Client: My target is a Paraburkholderia transposase, possibly just one domain of it, and my starting binder is an antibody Fv. How does it sit?

Target: MKVKGIEIPEAVQNAVVDLMKRRHTFTAFALATEIASHMACGPLDEVAYRGADRIVQRERKAGNIRPSDSTRSRSPYWKWVGQQ

Starting design: VH: QVQLVQSGGEVKKPGASVKVSCKASGYTITSSYSSWVRQAPGQGLEWMGWIFPSLGATNYEQKFQGRVTMTTDTSTGTAYMELRSLTSDDTAVYYCARDFKSHRKKKKKERDQVWGQGTTVTVSS VL: DIQLTQSPDSLAVSLGERATINCKSSQSHSEFTSPNKFLAWYQQKPGQPPKLLIYWASKRASGVPDRFSGSGSGTDFTLTISSLQAEDVAVYYCQQMFDATITFGGGTKVDIK

Predicted starting complex, target first:
């Protein structure tokens, strides 16, 4: 997927989905940090965050994640509900 | 050549608020986040939070939740940190910092991170 | 809460000799999904803001001399100054980011012996 002209490789996208499955709950920023690590960029990166948000929206539309039962912060918490 | 210039030192009474500014200069900065870190006299570094204006997002350290507000004015390239309900424990130097955009093509010798000069806030009765 | 414990609190090293600073994270090492690569090292001289030296545990920031190196994995990380120079007298901090939150170690003061 391309974000602001930068390619986020499919392997990195799959690593994000694998993280979703391993975590009980997660935020888009936690996923962005994973992307940033794999792409050798700074820990707080706009491309990594926008990529994480697109993956969150993709998996939500596919029915694989839902908002957590309790949203206590400005950033929504998600949980994995798809197949393992 | 990005420089971060912070507002001048302030003396405050307990219960007051302080708002520190951090203005970028030296060239036009694309959207980036600002991190705020403080350091009490003789003490280590303490992260307070960050703001990411292009994403409309903030993240505050738990101990500052409800007392801190971080904002930006994109027209001036200025970040702000406001800390409310001050006590003497808030006496510190307050720093702002910004990371470079690591995905900028053609920019191979840019700096990784830039810090402001610090702003001394003294809270005394 | 992640705690970062630095050791020693201070050390004195002769010019040209090796300085070694340790940082230990309270978070379990093998369960991090991204390899504890969001560990950074900062240098701070008196009256100055901190300066980033090392990020991702081992990568030098732009303009940082080769005598600075970072290593480690899991919960245990090390900053090494292979040949201490006079300009390296400073306080050094480790920093970790986890779930988009940032924690600093307590600092290690490095002086010339």
């Amino acid at each position: 997927m391309k974000v602001k002209g930068i390619e986020i490789p499919e392997a990195v996208q799959n690593a994000v989905v694998d993280l979703m499955k391993r975590r009980h709950t997660f935020t888009a920023f936690a996923l962005a940090t994973e992307i940033a690590s794999h792409m050798a960029c700074g820990p707080l990166d706009e491309v990594a965050y926008r990529g994480a948000d697109r993956i969150v929206q993709r998996e939500r539309k596919a029915g694989n994640i839902r908002p957590s039962d309790s949203t206590r912060s400005r950033s929504p918490y998600w949980k994995w509900v798809g197949q393992q | 050549q990005v420089q971060l210039v912070q507002s001048g030192g302030e003396v405050k009474k307990p219960g007051a608020s302080v708002k520190v500014s951090c203005k970028a200069s030296g060239y036009t900065i694309t959207s980036s986040y600002s991190s705020w870190v403080r350091q009490a006299p003789g003490q280590g570094l303490e992260w307070m939070g960050w703001i990411f204006p292009s994403l409309g997002a903030t993240n505050y350290e738990q101990k500052f939740q409800g007392r801190v507000t971080m904002t930006t004015d994109t027209s001036t390239g200025t970040a702000y940190m406001e800390l409310r309900s001050l006590t003497s424990d808030d006496t510190a130097v307050y720093y702002c910092a910004r990371d470079f955009k690591s995905h900028r093509k053609k920019k191979k010798k840019e700096r990784d991170q830039v810090w402001g000069q610090g702003t001394t806030v003294t809270v005394s009765s | 809460d992640i705690q970062l414990t630095q050791s020693p609190d201070s050390l004195a090293v002769s010019l040209g000799e090796r300085a070694t600073i340790n940082c230990k994270s309270s978070q379990s090492h093998s369960e991090f999904t991204s390899p504890n690569k969001f560990l950074a090292w900062y240098q701070q001289k008196p009256g100055q803001p901190p300066k980033l030296l090392i990020y991702w545990a081992s990568k030098r920031a732009s303009g940082v001399p080769d005598r600075f190196s970072g290593s480690g994995s899991g919960t245990d990380f090390t900053l090494t100054i292979s040949s201490l120079q006079a300009e390296d007298v400073a306080v050094y901090y480790c920093q970790q980011m986890f779930d988009a939150t940032i924690t600093f170690g307590g600092g290690t003061k490095v002086d010339i012996k």

Consultant: Every structure and binding effect here comes from computation, not experiment. Numbering is sequential along each chain; binder residues are marked heavy or light, and the rest are the target's.

Heavy Y33, W50 and F52 and light M97 gather around the target's loop residue L44. Heavy S54 hydrogen-bonds to E46 and R50, while heavy L55 lies against Y49 and R50. Light F38 spans target T33, A36, S37 and P43, light T33 and S34 hydrogen-bond to target E34, and light D99 forms a salt bridge with R23.

Client: Do heavy F52N, heavy L55W and light F38H improve predicted binding?

Consultant: No, they are a large step backward. The original side chains cover the L44–E46 stretch, Y49 and R50, and the patch around P43. The variant has no reliable pose, so its contacts cannot explain the loss.

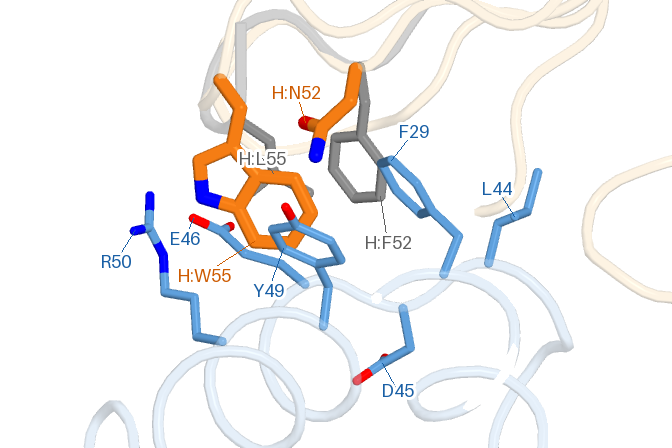
Heavy L55W and F52N overlaid on the earlier pose near L44, E46, Y49 and R50, with old side chains gray, new ones orange and target residues blue. Only one of the repeated predictions is pictured each time, with dashes for its possible hydrogen bonds; the text follows the consensus of the predictions, so the two can differ.

Client: Are heavy S54D and light T33N predicted to strengthen or weaken binding?

Consultant: To weaken it. Heavy D54 gives up serine's hydrogen bonds and puts a negative charge beside E46, which probably repels it. Light N33 bonds to R22 instead of E34.

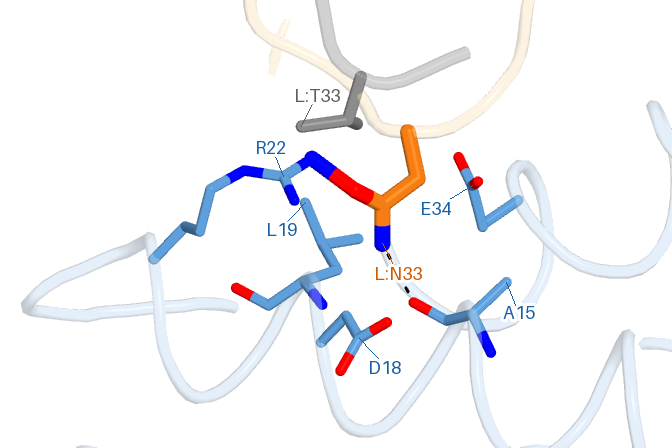
Light T33N with target R22 and E34.

Client: How would you categorise heavy L55Y, heavy K105S and light W56I?

Consultant: As affinity-reducing, by prediction. Heavy Y55 keeps Y49 but loses R50, and the smaller light I56 keeps A40 but loses C41. Heavy 105 has no steady contact either way. The heavy S54–R50 bond and the R23 salt bridge also disappear.

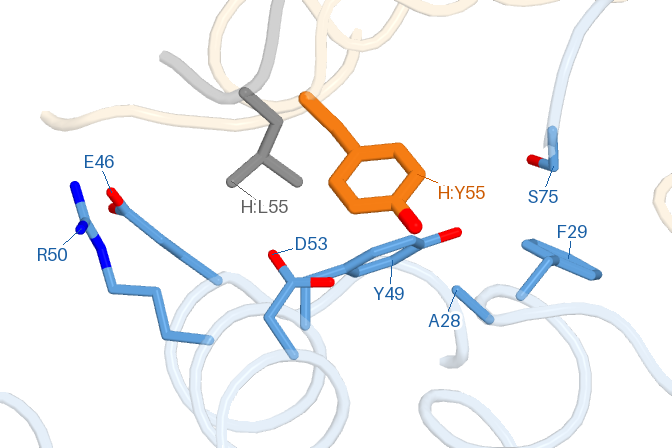
Heavy L55Y with target E46, Y49 and R50.

Client: With heavy W50M, heavy H103R and light F38I, would binding get stronger?

Consultant: No, it is expected to weaken. Heavy M50 keeps L44 but loses F29, light I38 only grazes target T33, and the pose shifts. Heavy 103 stays unengaged. The lost aromatic rings probably supplied breadth that their replacements lack.

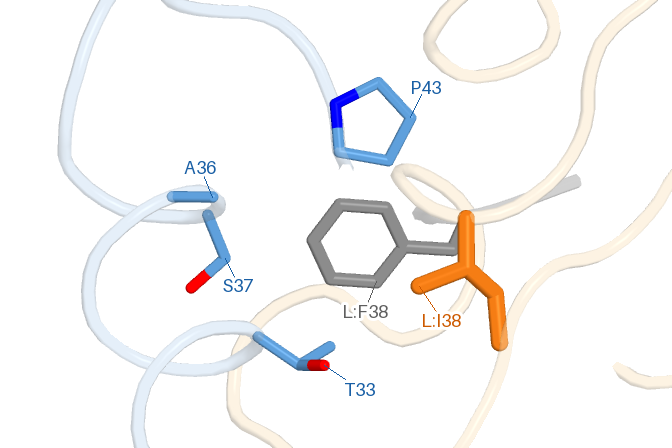
Light F38I with target T33, A36, S37 and P43.

Client: What happens to predicted affinity with heavy S31N and heavy F52I?

Consultant: It holds steady. Heavy 31 only brushes E46 either way. Heavy I52 keeps L44 while losing D45 and E46, and light F32 picks up E34, perhaps compensating. The starting design remains the working design.

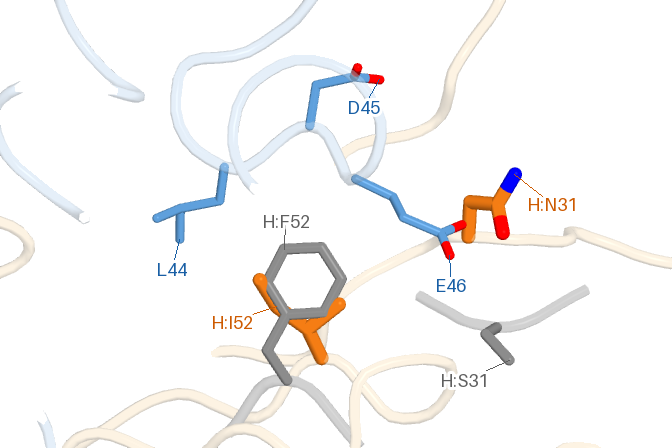
Heavy F52I and S31N with target L44, D45 and E46.

Client: Are heavy L55M and heavy D99E an improvement?

Consultant: No, they are predicted to be on par. Methionine, flexible and hydrophobic, keeps Y49 and trades R50 for E46. Heavy 99 loses only a glancing touch on P43.

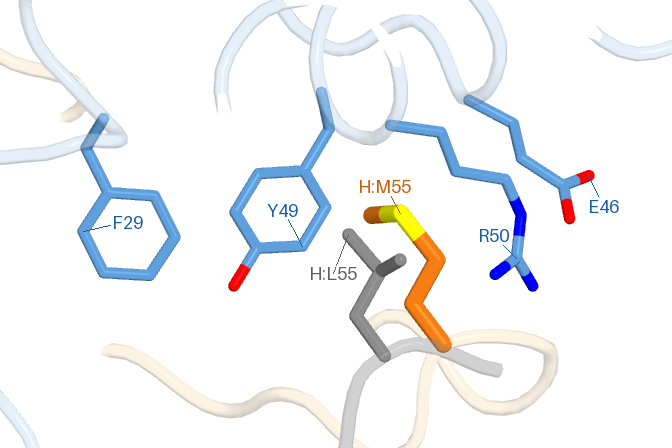
Heavy L55M with target E46, Y49 and R50.

Client: Which way do heavy S54E, heavy L55N and light F38L move binding?

Consultant: They are predicted to weaken it. No dependable pose emerges, so I can only infer why: an acid again replaces the serine that bonds to E46, and both other mutations alter hydrophobic packing.

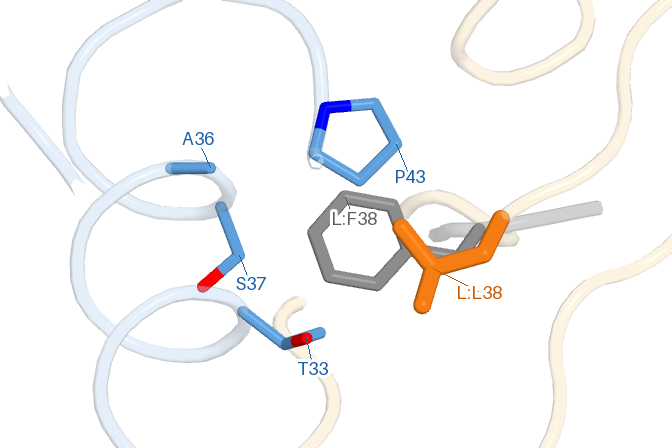
Light F38L with target T33, A36, S37 and P43.

Client: How do you classify light E31L and light N36H?

Consultant: As affinity-enhancing in the model, so this becomes the working design. Neither original residue has a steady contact. Light L31 now lies against R23, whose long side chain offers nonpolar surface, and makes a backbone hydrogen bond to R22. Light H36 rests on S37 and A40, with a backbone bond to S37. Either mutation, or both, could be responsible.

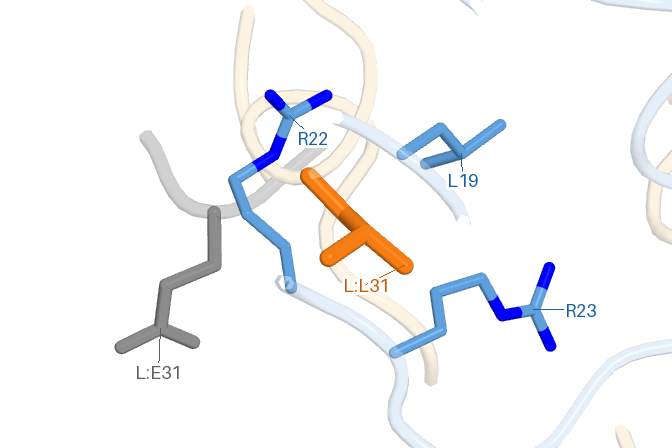
Light E31L with target L19, R22 and R23.

Client: Would adding heavy F52Y and light D99T tighten binding?

Consultant: No, it is predicted to loosen. Heavy Y52 gains a hydrogen bond to the L44 backbone but leaves D45 and E46. Neutral light T99 cannot keep the R23 salt bridge, and the light chain loses some of its hold on R22 and E34.

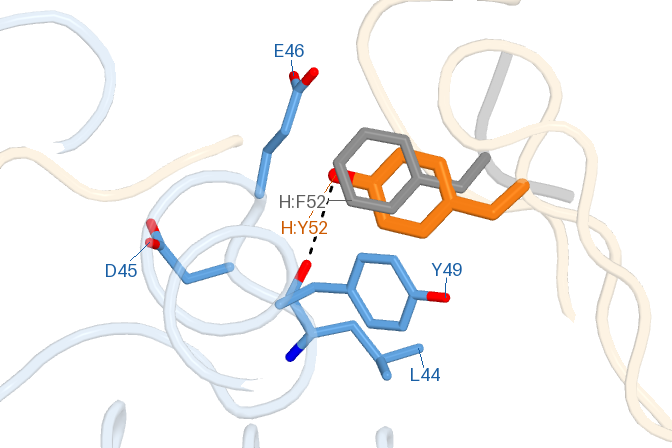
Heavy F52Y with target L44, D45 and E46.

Client: Describe the effect of heavy L55V, light F38S and light D99S.

Consultant: Predicted affinity falls. The shorter heavy V55 retains Y49 without R50. Light S38 loses the ring's whole patch, light S99 loses the salt bridge, and the pose moves. All three shrink a contacting side chain, so the blame cannot be separated.

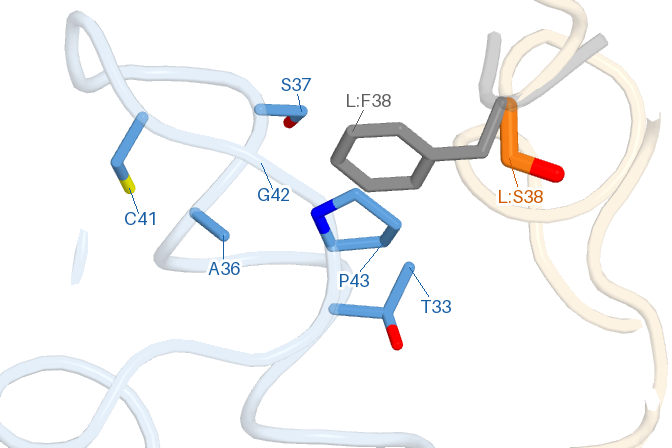
Light F38S with target T33, A36, S37 and P43.

Client: Do heavy R111W and light A100I improve on the working design?

Consultant: No, the prediction is a step backward. Heavy W111 adds G42 to arginine's P43 contact, and light I100 meets F29 as alanine does. The contacts don't explain the decline, though added bulk may fit poorly.

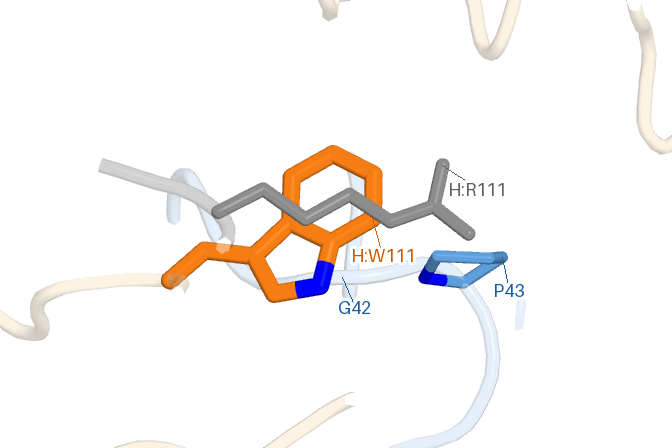
Heavy R111W with target G42 and P43.

Client: Do heavy A57L, light S34A and light M97V strengthen or weaken binding?

Consultant: They are predicted to strengthen it, and all carry forward. Heavy A57 has no steady contact by now, whereas leucine reaches the aromatic F29 and Y49, a plausible source of the gain. Light A34 sheds serine's side-chain hydrogen bonds but keeps its backbone bond to E34 and its contact with S37 and H38. Light V97 keeps P43 and releases L44.

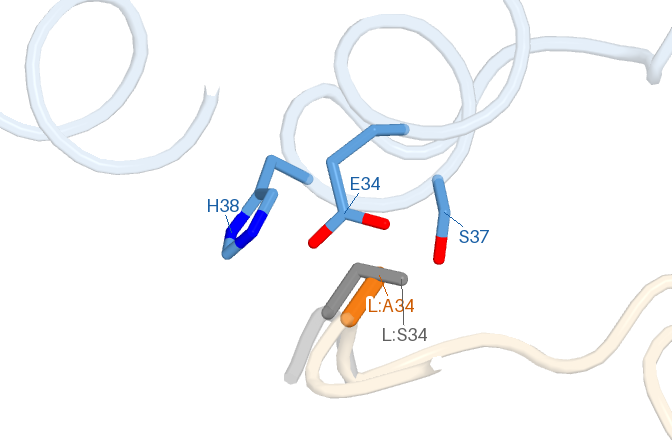
Light S34A with target E34, S37 and H38.

Client: What category do heavy L57K and heavy R111Y fall into?

Consultant: Affinity-reducing, as computed. Heavy K57 keeps F29 but loses Y49, and its charge probably suits those rings less well than leucine does. Heavy Y111 settles on G42, where arginine only skims P43.

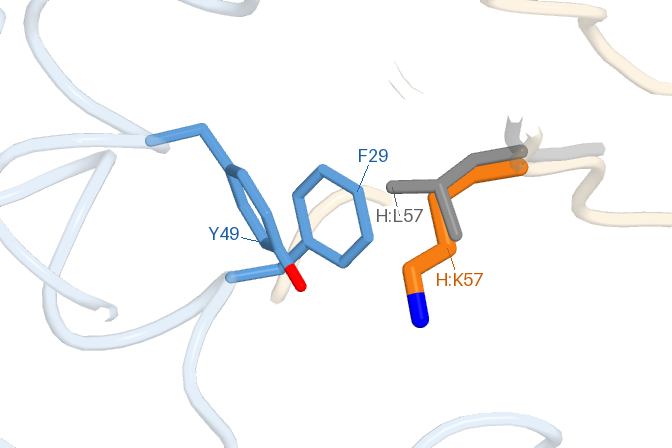
Heavy L57K with target F29 and Y49.

Client: If the binder carries heavy F52W and heavy L55W, does it bind more strongly?

Consultant: No, modelled binding weakens. Heavy W52 keeps its predecessor's contacts, adding Y49 and a bond to the L44 backbone. But heavy W55 loses E46, and the heavy S54–R50 backbone bond breaks. Two tryptophans may crowd this loop.

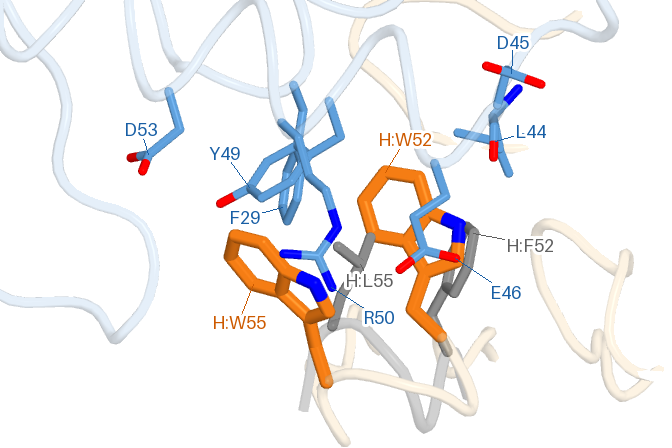
Heavy F52W and L55W with target L44, E46, Y49 and R50.

Client: How does affinity respond to light T33Y, H36L and F38M?

Consultant: Predicted affinity falls sharply. Light Y33 loses the E34 hydrogen bond and merely grazes R23. Light L36 lets go of S37 and A40, light M38 retains only target T33 and P43, and the pose shifts. Disturbing so much of one loop probably unseats it.

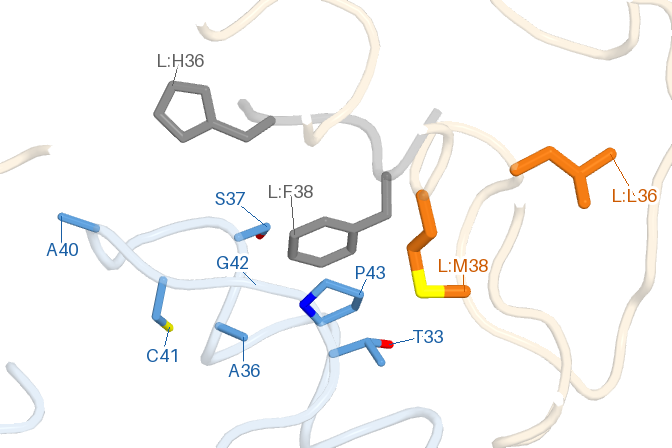
Light F38M and H36L with target T33, S37, A40 and P43.

Client: Are heavy Y33N and heavy R111A a step forward?

Consultant: No, they are on par in the predictions, so the working design stays. Heavy N33 still meets L44 and adds a hydrogen bond to its backbone. Heavy A111 forfeits only a faint P43 contact, suggesting the arginine contributes little.

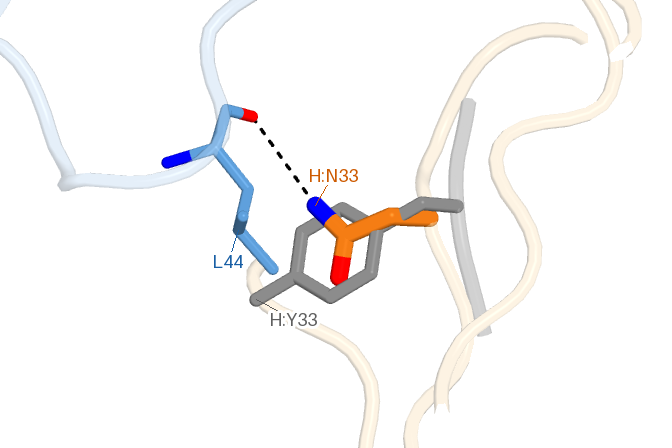
Heavy Y33N with target L44.

Client: Is binding stronger or weaker with light H36S and light A100G?

Consultant: Stronger, by prediction, and both join the working design. Light S36 gives up S37 and A40, and light G100 only brushes F29, target T33 and Y49, where alanine rests on F29. The gains lie elsewhere: heavy W50 reaches Y49, heavy N59 meets F29, and heavy T58 makes a backbone bond to R74, though heavy L57 loses Y49. Smaller residues may let the binder settle differently.

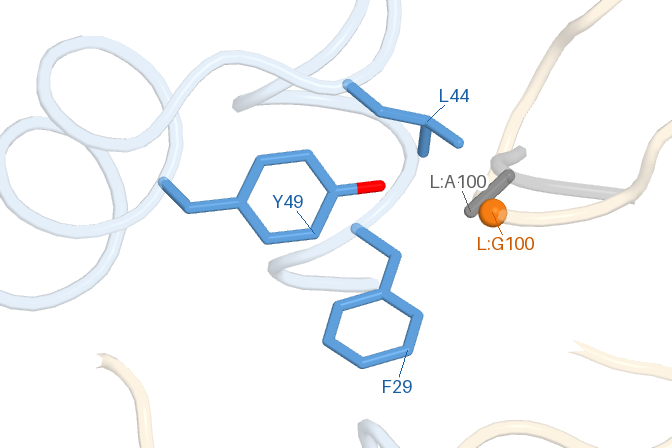
Light A100G with target F29, L44 and Y49.

Client: How would you class heavy K105F and light F32Q?

Consultant: As affinity-reducing in the model. Heavy 105 just skims I6 either way. Light F32 nestles against L19, R23, A30 and E34, whereas polar glutamine makes only fleeting contact there, the likelier cause. The bond to R74 also goes, although light D99 regains its R23 salt bridge.

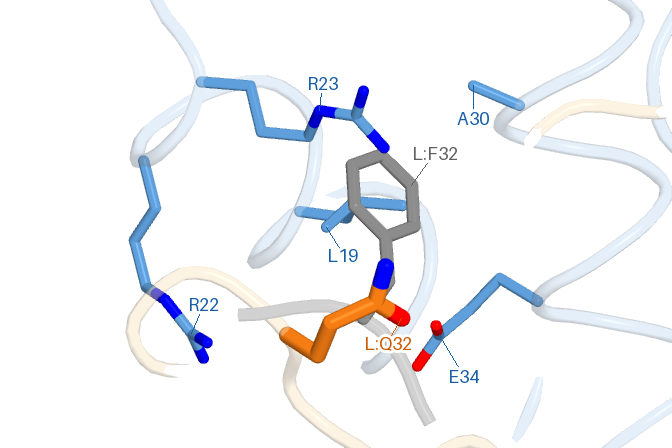
Light F32Q with target L19, R22, R23, A30 and E34.

Client: Which design is best overall?

Consultant: The one carrying heavy A57L and light E31L, S34A, N36S, M97V and A100G. It is predicted to bind far better than the start, with a confidently modelled interface.

Final design: VH: QVQLVQSGGEVKKPGASVKVSCKASGYTITSSYSSWVRQAPGQGLEWMGWIFPSLGLTNYEQKFQGRVTMTTDTSTGTAYMELRSLTSDDTAVYYCARDFKSHRKKKKKERDQVWGQGTTVTVSS VL: DIQLTQSPDSLAVSLGERATINCKSSQSHSLFTAPSKFLAWYQQKPGQPPKLLIYWASKRASGVPDRFSGSGSGTDFTLTISSLQAEDVAVYYCQQVFDGTITFGGGTKVDIK

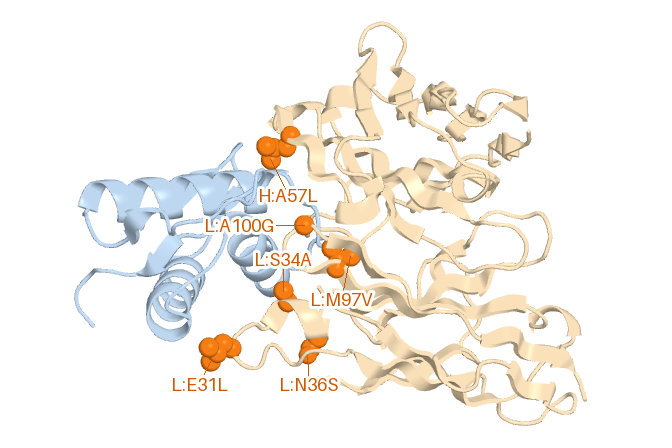
The whole final complex, with the target pale blue, the binder pale orange and side chains that differ from the start as orange spheres.

Client: What does this target want from a binder?

Consultant: The predictions favor broad hydrophobic coverage with well-placed polar contacts, though mutations always come in groups, so individual roles are inferred. Around F29, L44 and Y49, they favor aromatic heavy W50 and leucines at heavy 55 and 57. Heavy M55 and I52 appear tolerated. Beside E46 and R50, they favor a small, neutral hydrogen bonder, heavy S54.

On the light chain, they favor F38 across the patch from target T33 to P43, as every variant replacing it fares worse. They also favor L31 and F32 against the target's L19–R23 helix, T33 bonding to target E34, W56 on A40 and C41, and D99, which ends up paired with R72. Small residues suit light 34, 36 and 100.

They argue against acids at heavy 54, lysine at heavy 57, and larger aromatics at heavy 52, 55 or 111, where extra contacts never bring better predicted binding.